Side-chain changes in a helical minibinder against a Shewanella KfrA protein

An arginine stands out among the leucines and isoleucines near the end of the target's long helix, a positive charge on an otherwise greasy stretch. The target is a KfrA N-terminal DNA-binding domain-containing protein from an unclassified Shewanella, and the starting design is a 72-residue minibinder whose two helices lie along that helix. All structures and binding effects described here are predicted by computation; none has been measured.

Target sequence: MSPLEQVINQACLLHQAGKTPSLALLKAKIKMPMPVLVKGLQAFKQLASDEITSRAQIPSAPQINPIEAAPTQSLELQIAELQQQQLAMTTMIEQLTQRITELEQRA

Starting design: NRDRRRLRRLWRGDDGLMDMFAELEEAVEAVEASSSSSSSAVIARIRRGSRAMERMFERHQRNAASLRRAAD

A model of the two together, with the target as the first chain:
């Protein structure tokens, strides 16, 4: 199962549990690079309701081999990971800003 | 430990910025999907929220860089 599909399925599970999928909630549930989380959340928003229900009924393979519930990384590794996420956020914010500019020009 | 407390604050701030981004992205997508009924007031509100998010993100980047230097 591709990383993108894993994020989409996680979002479907959250939605069916009555929660609103968000980047923070997805990040807490699944360890993926930030661009993958964003793309998966965007793809989830495009899904039809029957596909969301279908994907939520697929049993999640237990992901035993990354331990997301109890991070034990060193302080230096955790800072480096945070900074990598900030770099990915920079690109996504720039793209969002351009989309806003295009909307302002359209109106 | 002081450095670990700073790191926890940074991760909480990162989570908040990600939520703000997702809410703004949803609002932008909704306006994009609207063919000719867009209100300039809605777009202006989105721009204001985006500017606030950018300021918070820049502070977040400075705080992360400061923590990295302290952890050296």
């Amino acid at each position: 199962m591709s990383p993108l599909e894993q994020v989409i399925n996680q979002a479907c599970l959250l939605h069916q549990a009555g929660k609103t999928p968000s980047l923070a909630l997805l990040k807490a549930k699944i360890k993926m690079p930030m661009p993958v989380l964003v793309k998966g959340l965007q793809a989830f928003k495009q899904l039809a309701s029957d596909e969301i229900t279908s994907r939520a009924q697929i049993p999640s393979a237990p992901q035993i081999n990354p331990i997301e519930a109890a991070p034990t990384q060193s302080l230096e590794l955790q800072i480096a990971e945070l900074q990598q996420q900030q770099l990915a956020m920079t690109t996504m914010i720039e793209q969002l800003t351009q989309r806003i500019t295009e909307l302002e020009q359209r109106a | 430990n002081r450095d670990r407390r700073r790191l926890r604050r940074l991760w909480r701030g990162d989570d908040g910025l990600m939520d703000m981004f997702a809410e703004l992205e949803e609002a932008v997508e909704a306006v994009e999907a609207s063919s000719s009924s867009s209100s300039s007031a809605v777009i202006a509100r989105i721009r204001r929220g985006s500017r606030a998010m950018e300021r918070m993100f820049e502070r977040h980047q400075r705080n992360a860089a400061s923590l990295r230097r302290a952890a050296d």

Each round alters the reference, the best design so far, which is initially the starting design. Changed residues always belong to the binder, and the partners they contact belong to the target.

Round 1 makes Leu10→Phe + Phe57→Leu. Leu10 rests on the target's Leu82, while Phe57, in the second helix, covers Gln86, Met89, Thr90 and Ile93. Computed binding goes down, and no reliable pose emerges. Leucine may be too small for the ring's broad footprint, or phenylalanine too bulky at position 10.

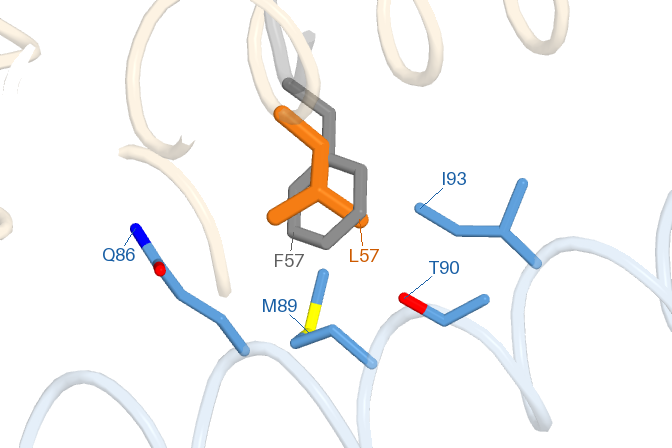
Phe57→Leu overlaid on the reference pose near Gln86, Met89, Thr90 and Ile93, with the old side chain gray, the new one orange and target residues blue. Throughout, dashed lines are the polar contacts of just the one model drawn; the text goes by what most predictions agree on, which may be fewer bonds.

In round 2, Ile43→Ala + Arg47→Met alters the start of the second helix. Ile43 touches Leu103 and Glu104; Arg47 lies on Ile100, hydrogen-bonds to Thr101 and pairs with Glu104. Computed binding drops sharply, leaving the binder's placement uncertain. Lost hydrophobic bulk and a lost salt bridge could both contribute.

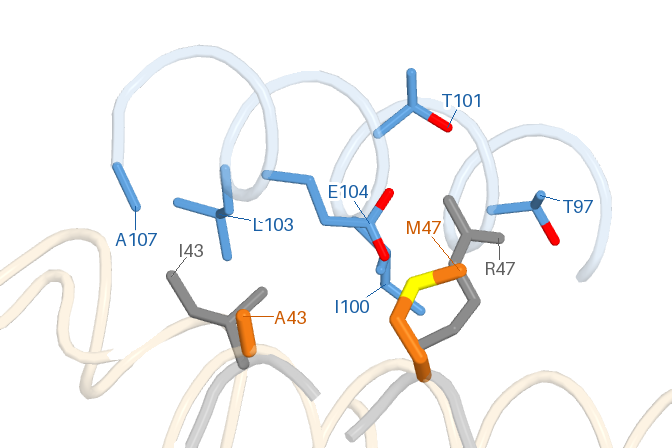
Ile43→Ala + Arg47→Met overlaid on the reference pose near Ile100, Thr101, Leu103 and Glu104.

Round 3 tries Asp15→Asn + Glu29→Asp in the first helix. Asp15 touches Ala24 and forms a salt bridge with Lys27, whereas Glu29 only grazes Arg99. Computed binding holds about level, so the reference stays. Asn15 nearly loses its partners while Asp29 pairs with Arg99, perhaps trading one salt bridge for another.

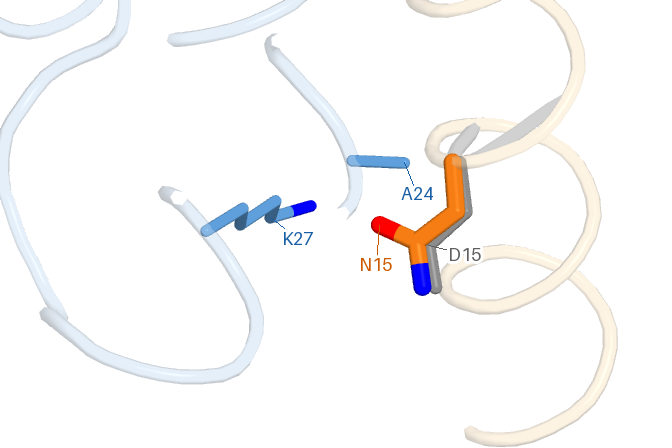
Asp15→Asn beside the target's Ala24 and Lys27.

Round 4 brings Met18→Tyr + Asp19→Leu. Met18 meets Leu23, Lys27 and Met34, and Asp19 hardly reaches Ser22, Leu23 and Ala24. Computed binding goes up, and this becomes the reference. Tyr18 spans Met34, Pro35, Val38, Met89 and Met92 and hydrogen-bonds to the backbone of Gln85, while Leu19 settles on Leu23. The ring seems to fill the space between the target's short helices and its long one, and leucine suits a nonpolar neighbour better than aspartate.

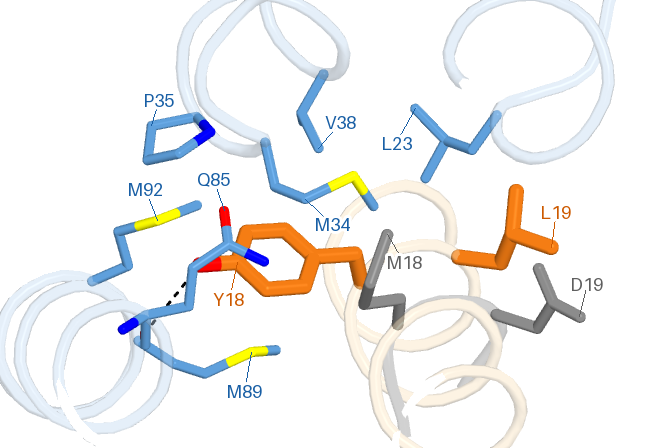
Met18→Tyr + Asp19→Leu among Leu23, Met34, Pro35, Val38, Gln85, Met89 and Met92.

For round 5 the changes are Leu17→Lys + Glu25→Asp. Leu17 now lies against Met89, and Glu25 touches Leu96 while pairing with Arg99. Computed binding falls steeply, with no dependable pose. Lysine may bring charge into a hydrophobic patch, and aspartate may be too short to serve both of Glu25's partners.

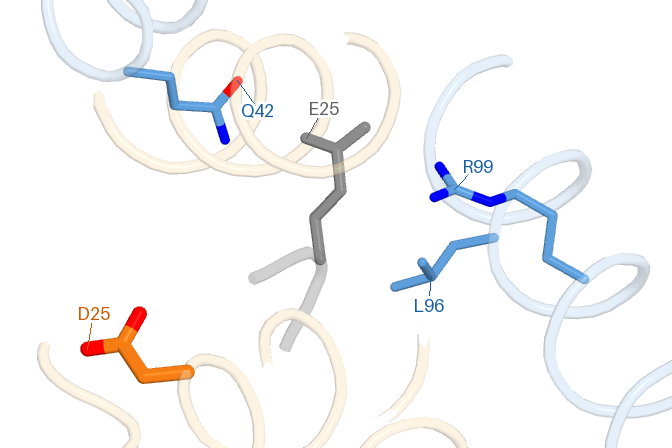
Glu25→Asp overlaid on the reference pose near Gln42, Leu96 and Arg99.

Round 6 combines Phe21→Tyr + Gln61→Arg. Phe21 sits on Met92, Ile93 and Leu96, and Gln61 on Gln86. Computed binding rises, and both changes are kept. Tyr21 retains Met92 and Leu96 but leaves Ile93, and Arg61 still touches Gln86. These contacts do not explain the gain, although the binder's Asp15, Leu19 and Glu25 add some packing.

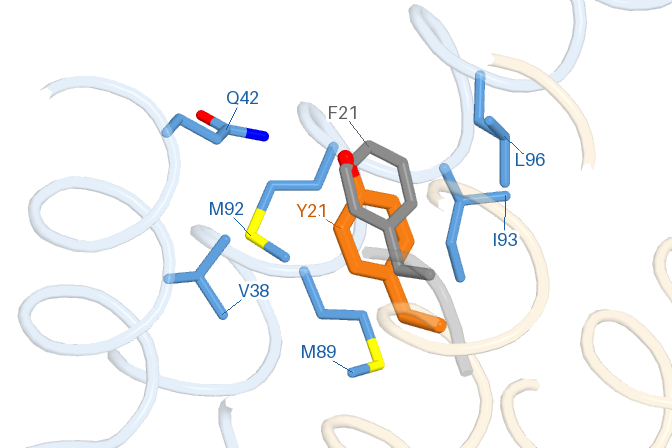
Phe21→Tyr beside the target's Met92, Ile93 and Leu96.

Asp14→His + Phe57→Tyr follows in round 7. Asp14 touches Leu82 and hydrogen-bonds to Gln85; Phe57 still covers Gln86, Met89, Thr90 and Ile93. Computed binding goes down. Yet His14 keeps the old contacts and reaches Gln86, and Tyr57 adds hydrogen bonds to Thr90 and the backbone of Gln86. Nothing here accounts for the loss, a reminder that extra contacts need not improve a design.

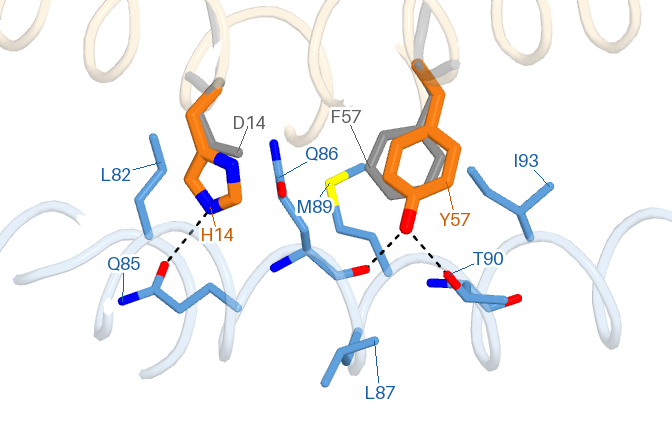
Asp14→His + Phe57→Tyr near Leu82, Gln85, Gln86, Met89, Thr90 and Ile93.

Round 8 tests Tyr18→Val + Arg47→Tyr. Tyr18 bridges the surfaces around Met34 and Met89, and Arg47 engages Ile100, Thr101 and Glu104. The result is a large fall in computed binding. Val18 touches Leu23, Met34 and Met89 but gives up Pro35, Val38, Met92 and the bond to Gln85; Tyr47 keeps only Ile100. Both positions lose polar anchors, and either could be responsible.

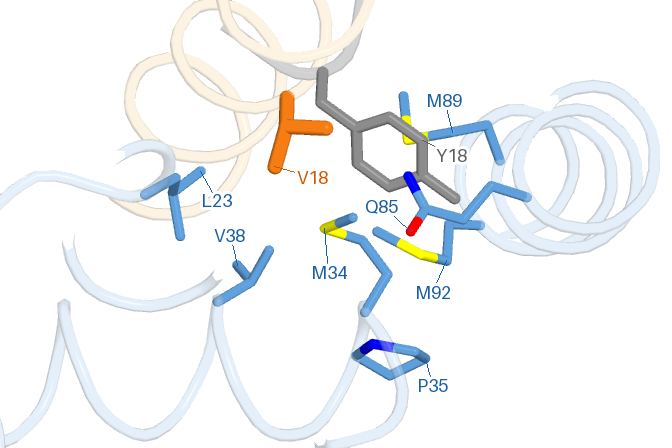
Tyr18→Val among Leu23, Met34, Pro35, Val38, Gln85, Met89 and Met92.

Round 9, Arg4→Leu + Leu67→Ala, falls where the binder's two ends meet the target. Arg4 touches Leu75 and hydrogen-bonds to Gln78, and Leu67 rests on Ile79. Computed binding goes far down, and the pose is no longer trustworthy. Leucine cannot supply that hydrogen bond, and alanine probably leaves Ile79 poorly covered.

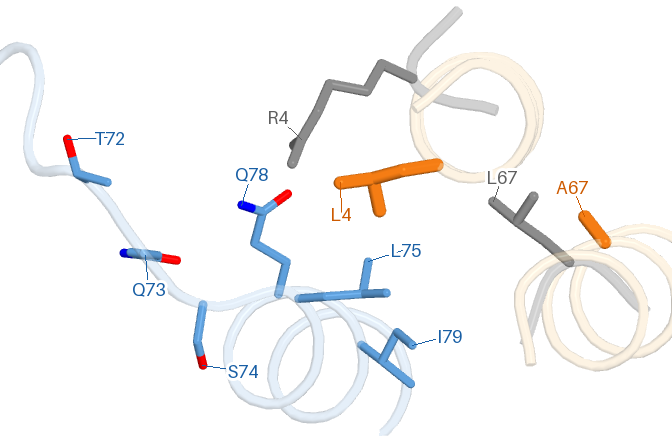
Arg4→Leu + Leu67→Ala near the target's Leu75, Gln78 and Ile79.

In round 10 the pair is Leu7→Ala + Glu54→Leu. Leu7 contacts Leu75, Gln78 and Ile79, while Glu54 touches Ile93 and hydrogen-bonds to Thr97. Computed binding declines heavily. Ala7 scarcely reaches the target, and Leu54 keeps Ile93 without the bond. The binder's Arg4 and Asp14 also lose contacts, suggesting that the first helix loosens.

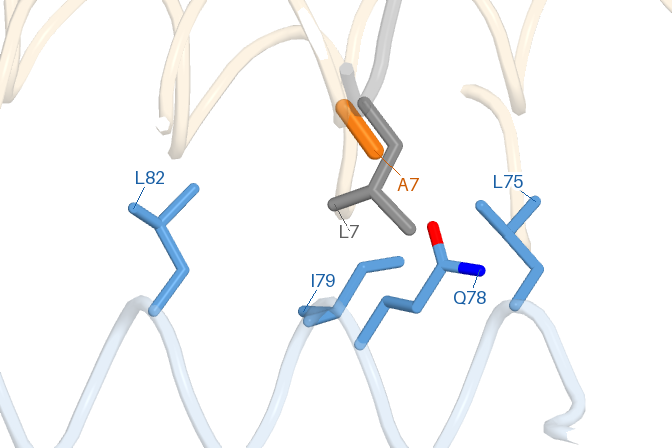
Leu7→Ala beside the target's Leu75, Gln78 and Ile79.

Round 11 introduces Glu29→Lys + Ala71→Glu. Glu29 at this stage forms a salt bridge with Lys45, and Ala71 touches Leu75. Computed binding moves down. Lys29 merely brushes Arg99, while Glu71 lies on Leu75 and Ile79. A positive charge probably sits badly near Lys45 and Arg99, as might a carboxylate against nonpolar side chains.

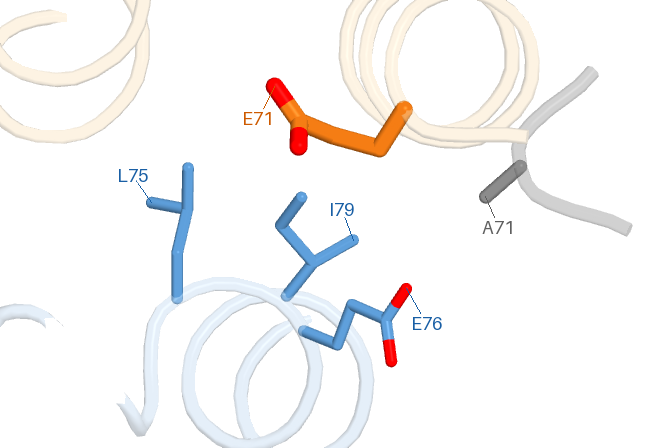
Ala71→Glu near the target's Leu75, Glu76 and Ile79.

Round 12 applies Asp14→Gln + Ala64→Thr. Asp14 contacts Leu82 and Gln85, and Ala64 barely reaches Ile79, Leu82, Gln83 and Gln86. Computed binding goes up, giving a new reference. Gln14 hydrogen-bonds to Gln85, Gln86 and the backbone of Leu82; Thr64 fits against Leu82, Gln83 and Gln86, bonding to the last. Although the binder's His60 loses some contact, neutral polar groups appear well matched to this glutamine-rich stretch.

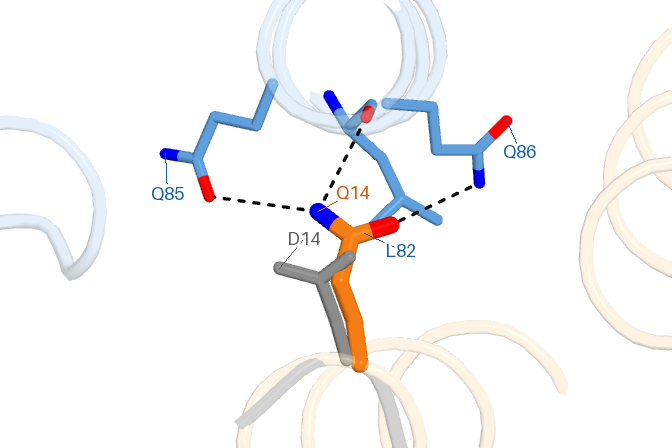
Asp14→Gln beside the target's Leu82, Gln85 and Gln86.

Leu24→Gln + Glu54→Met makes up round 13. Leu24 only skims Leu96, and Glu54 contacts Ile93 and Thr97. A steep drop in computed binding follows, without a credible pose. Methionine, like leucine earlier, lacks the carboxylate that bonds to Thr97. Leu24 may also support the binder's own fold, though that is conjecture.

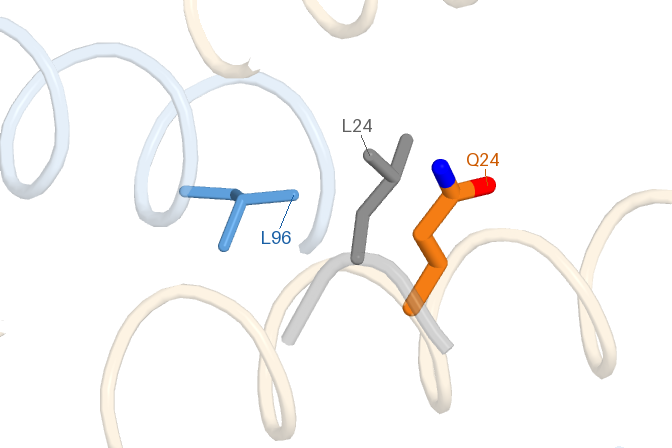
Leu24→Gln overlaid on the reference pose near Leu96.

Round 14 pairs Tyr21→Phe + Glu29→Asp. Tyr21 lies on Met92 and Leu96, and Glu29 pairs with Lys45. Computed binding rises, and the variant takes over as the reference. Phe21 regains Ile93, and Asp29 forms salt bridges with both Lys45 and Arg99. The binder's Glu25 exchanges its link to Lys45 for a hydrogen bond to Gln42. Either change may help, and the reversal suggests that Tyr21 was not essential to the gain in round 6.

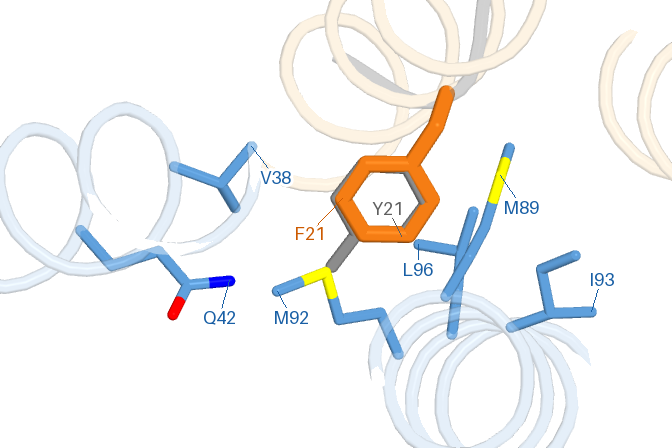
Tyr21→Phe beside the target's Met92, Ile93 and Leu96.

Round 15 makes Gln14→Leu + Tyr18→Met. Gln14 bonds to Leu82, Gln85 and Gln86, and Tyr18 reaches from Met34 across to Met92 and the Gln85 backbone. Computed binding goes down by a wide margin. Leu14 retains only Leu82, and Met18 only Met34 and Met89. Both lose their hydrogen bonds, which the remaining packing apparently cannot replace.

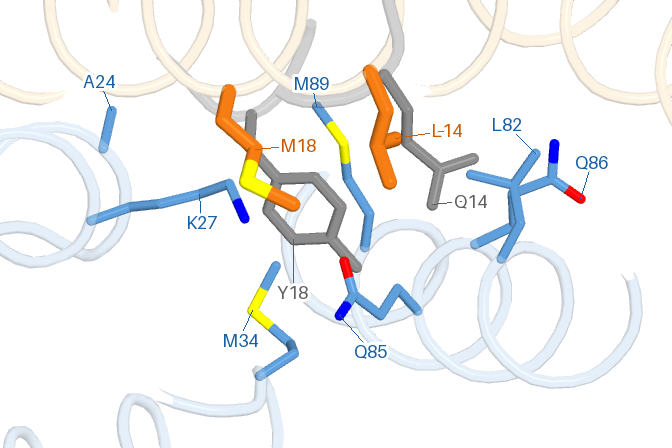
Gln14→Leu + Tyr18→Met near Met34, Leu82, Gln85, Gln86 and Met89.

In round 16, Tyr18→Ile + Glu32→Ile replaces the ring between Met34 and Met89 along with an acid that pairs with Arg99 and touches Leu103. Computed binding falls markedly. Ile18 contacts Leu23, Met34 and Met89, and Ile32 is almost out of reach of the target. Aliphatic side chains at position 18 consistently cover less than tyrosine, but the lost salt bridge may matter too.

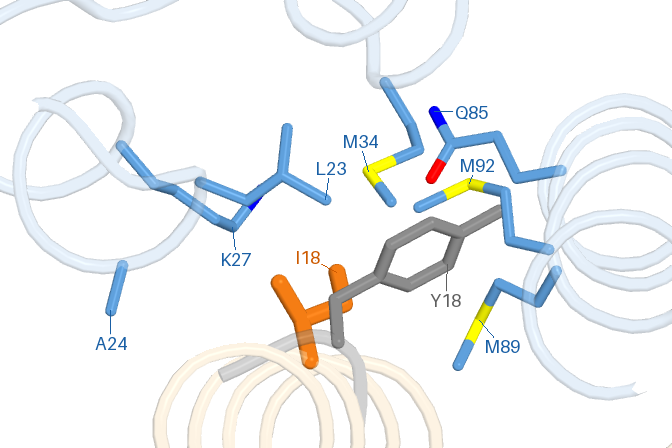
Tyr18→Ile among Leu23, Met34, Gln85, Met89 and Met92.

Round 17 tries Ala22→Val + Glu26→Trp. Ala22 touches Leu23, while Glu26 has only glancing contact with Ser22 and Lys45. Computed binding decreases. Val22 adds Val38, and Trp26 spreads over Thr20, Pro21, Ser22 and Lys45. The larger footprint leaves the decline unexplained, though removing an acid near Lys45 could play a part.

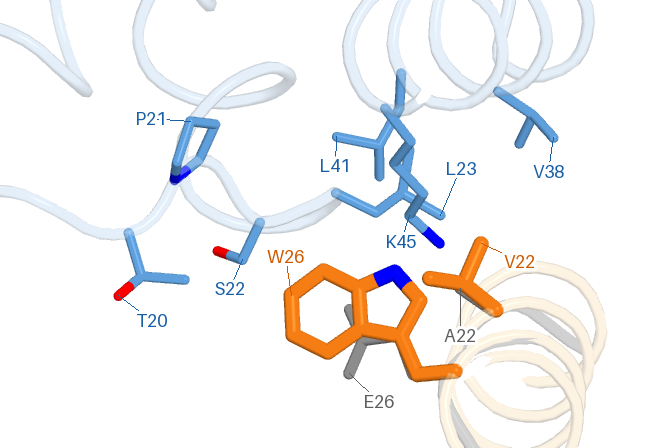
Ala22→Val + Glu26→Trp near Thr20, Pro21, Ser22, Leu23, Val38 and Lys45.

Round 18 consists of Trp11→Gln + Met53→Ile. Trp11 covers Glu81, Leu82 and Gln85, and Met53 meets Ile93. Computed binding drops a long way. Both replacements make only faint contact, and the binder's Leu10 and Leu17 lose their packing as well. The breadth of the indole and the reach of methionine are plausibly what is missing.

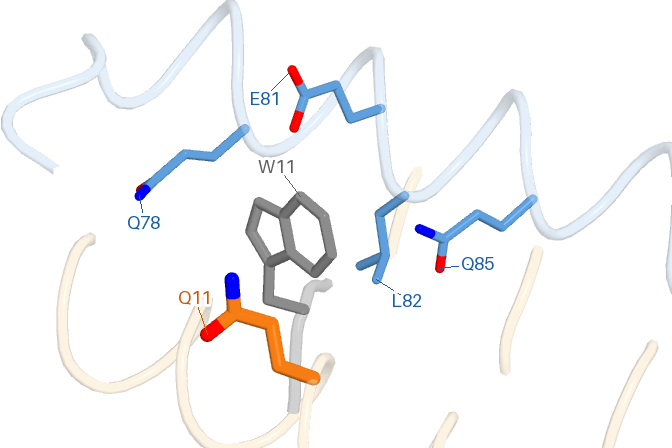
Trp11→Gln beside the target's Gln78, Glu81, Leu82 and Gln85.

Round 19 tests Ile46→Lys + Arg61→Gln. Ile46 rests on Ile100 and Arg61 on Gln86. Computed binding goes sharply down, and the binder cannot be placed with confidence. Earlier designs held a pose with Gln61, so a charge against Ile100 is the likelier cause, although the pairing cannot establish this.

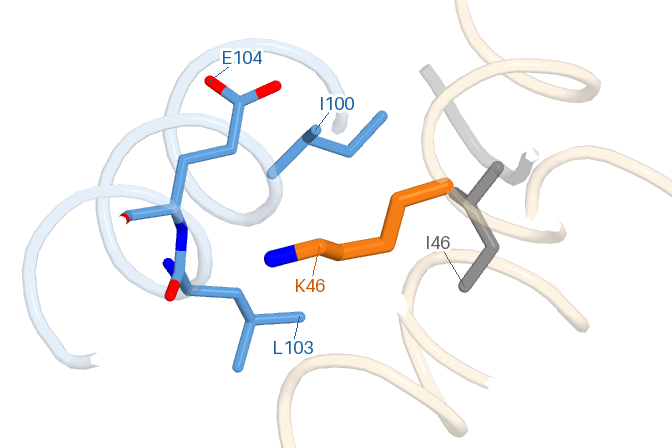
Ile46→Lys overlaid on the reference pose near Ile100, Leu103 and Glu104.

The best design overall is the reference from round 14, carrying Asp14→Gln + Met18→Tyr + Asp19→Leu + Glu29→Asp + Gln61→Arg + Ala64→Thr. Its computed binding is far above that of the start, and its interface is predicted with confidence.

Final design: NRDRRRLRRLWRGQDGLYLMFAELEEAVDAVEASSSSSSSAVIARIRRGSRAMERMFERHRRNTASLRRAAD

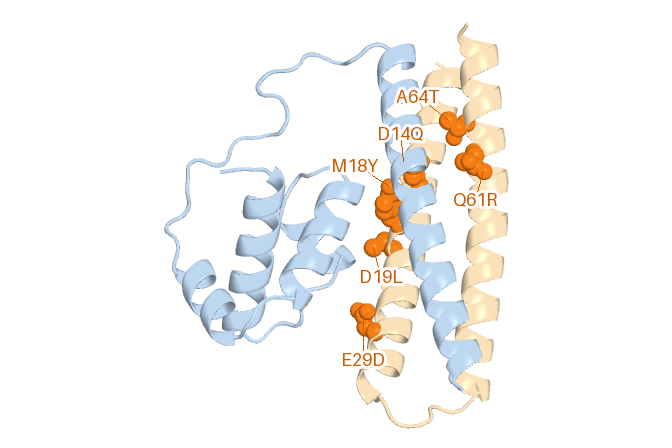
The final complex, with the target pale blue, the binder pale orange and side chains that differ from the start as orange spheres.

Because changes came in pairs, each position's role remains an inference. The predictions favor continuous hydrophobic cover of the target's long helix: binder Leu7 and Leu67 at Ile79, Leu10 and Trp11 at Leu82, Leu17, Phe21, Met53 and Phe57 from Met89 to Leu96, and Ile43 and Ile46 around Ile100 and Leu103. They also favor tyrosine at binder position 18, combining a broad ring with a backbone hydrogen bond, and leucine at 19 against the target's Leu23.

Along the polar edges, the predictions favor neutral hydrogen-bonding residues at binder positions 14 and 64 for the target's glutamines, acids at 25, 29 and 32 facing Arg99, Arg47 opposite Glu104, and Glu54 at Thr97. They weigh against shrinking the hydrophobic anchors, putting charge into nonpolar patches, replacing polar partners with greasy side chains, and adding bulk merely to make more contact.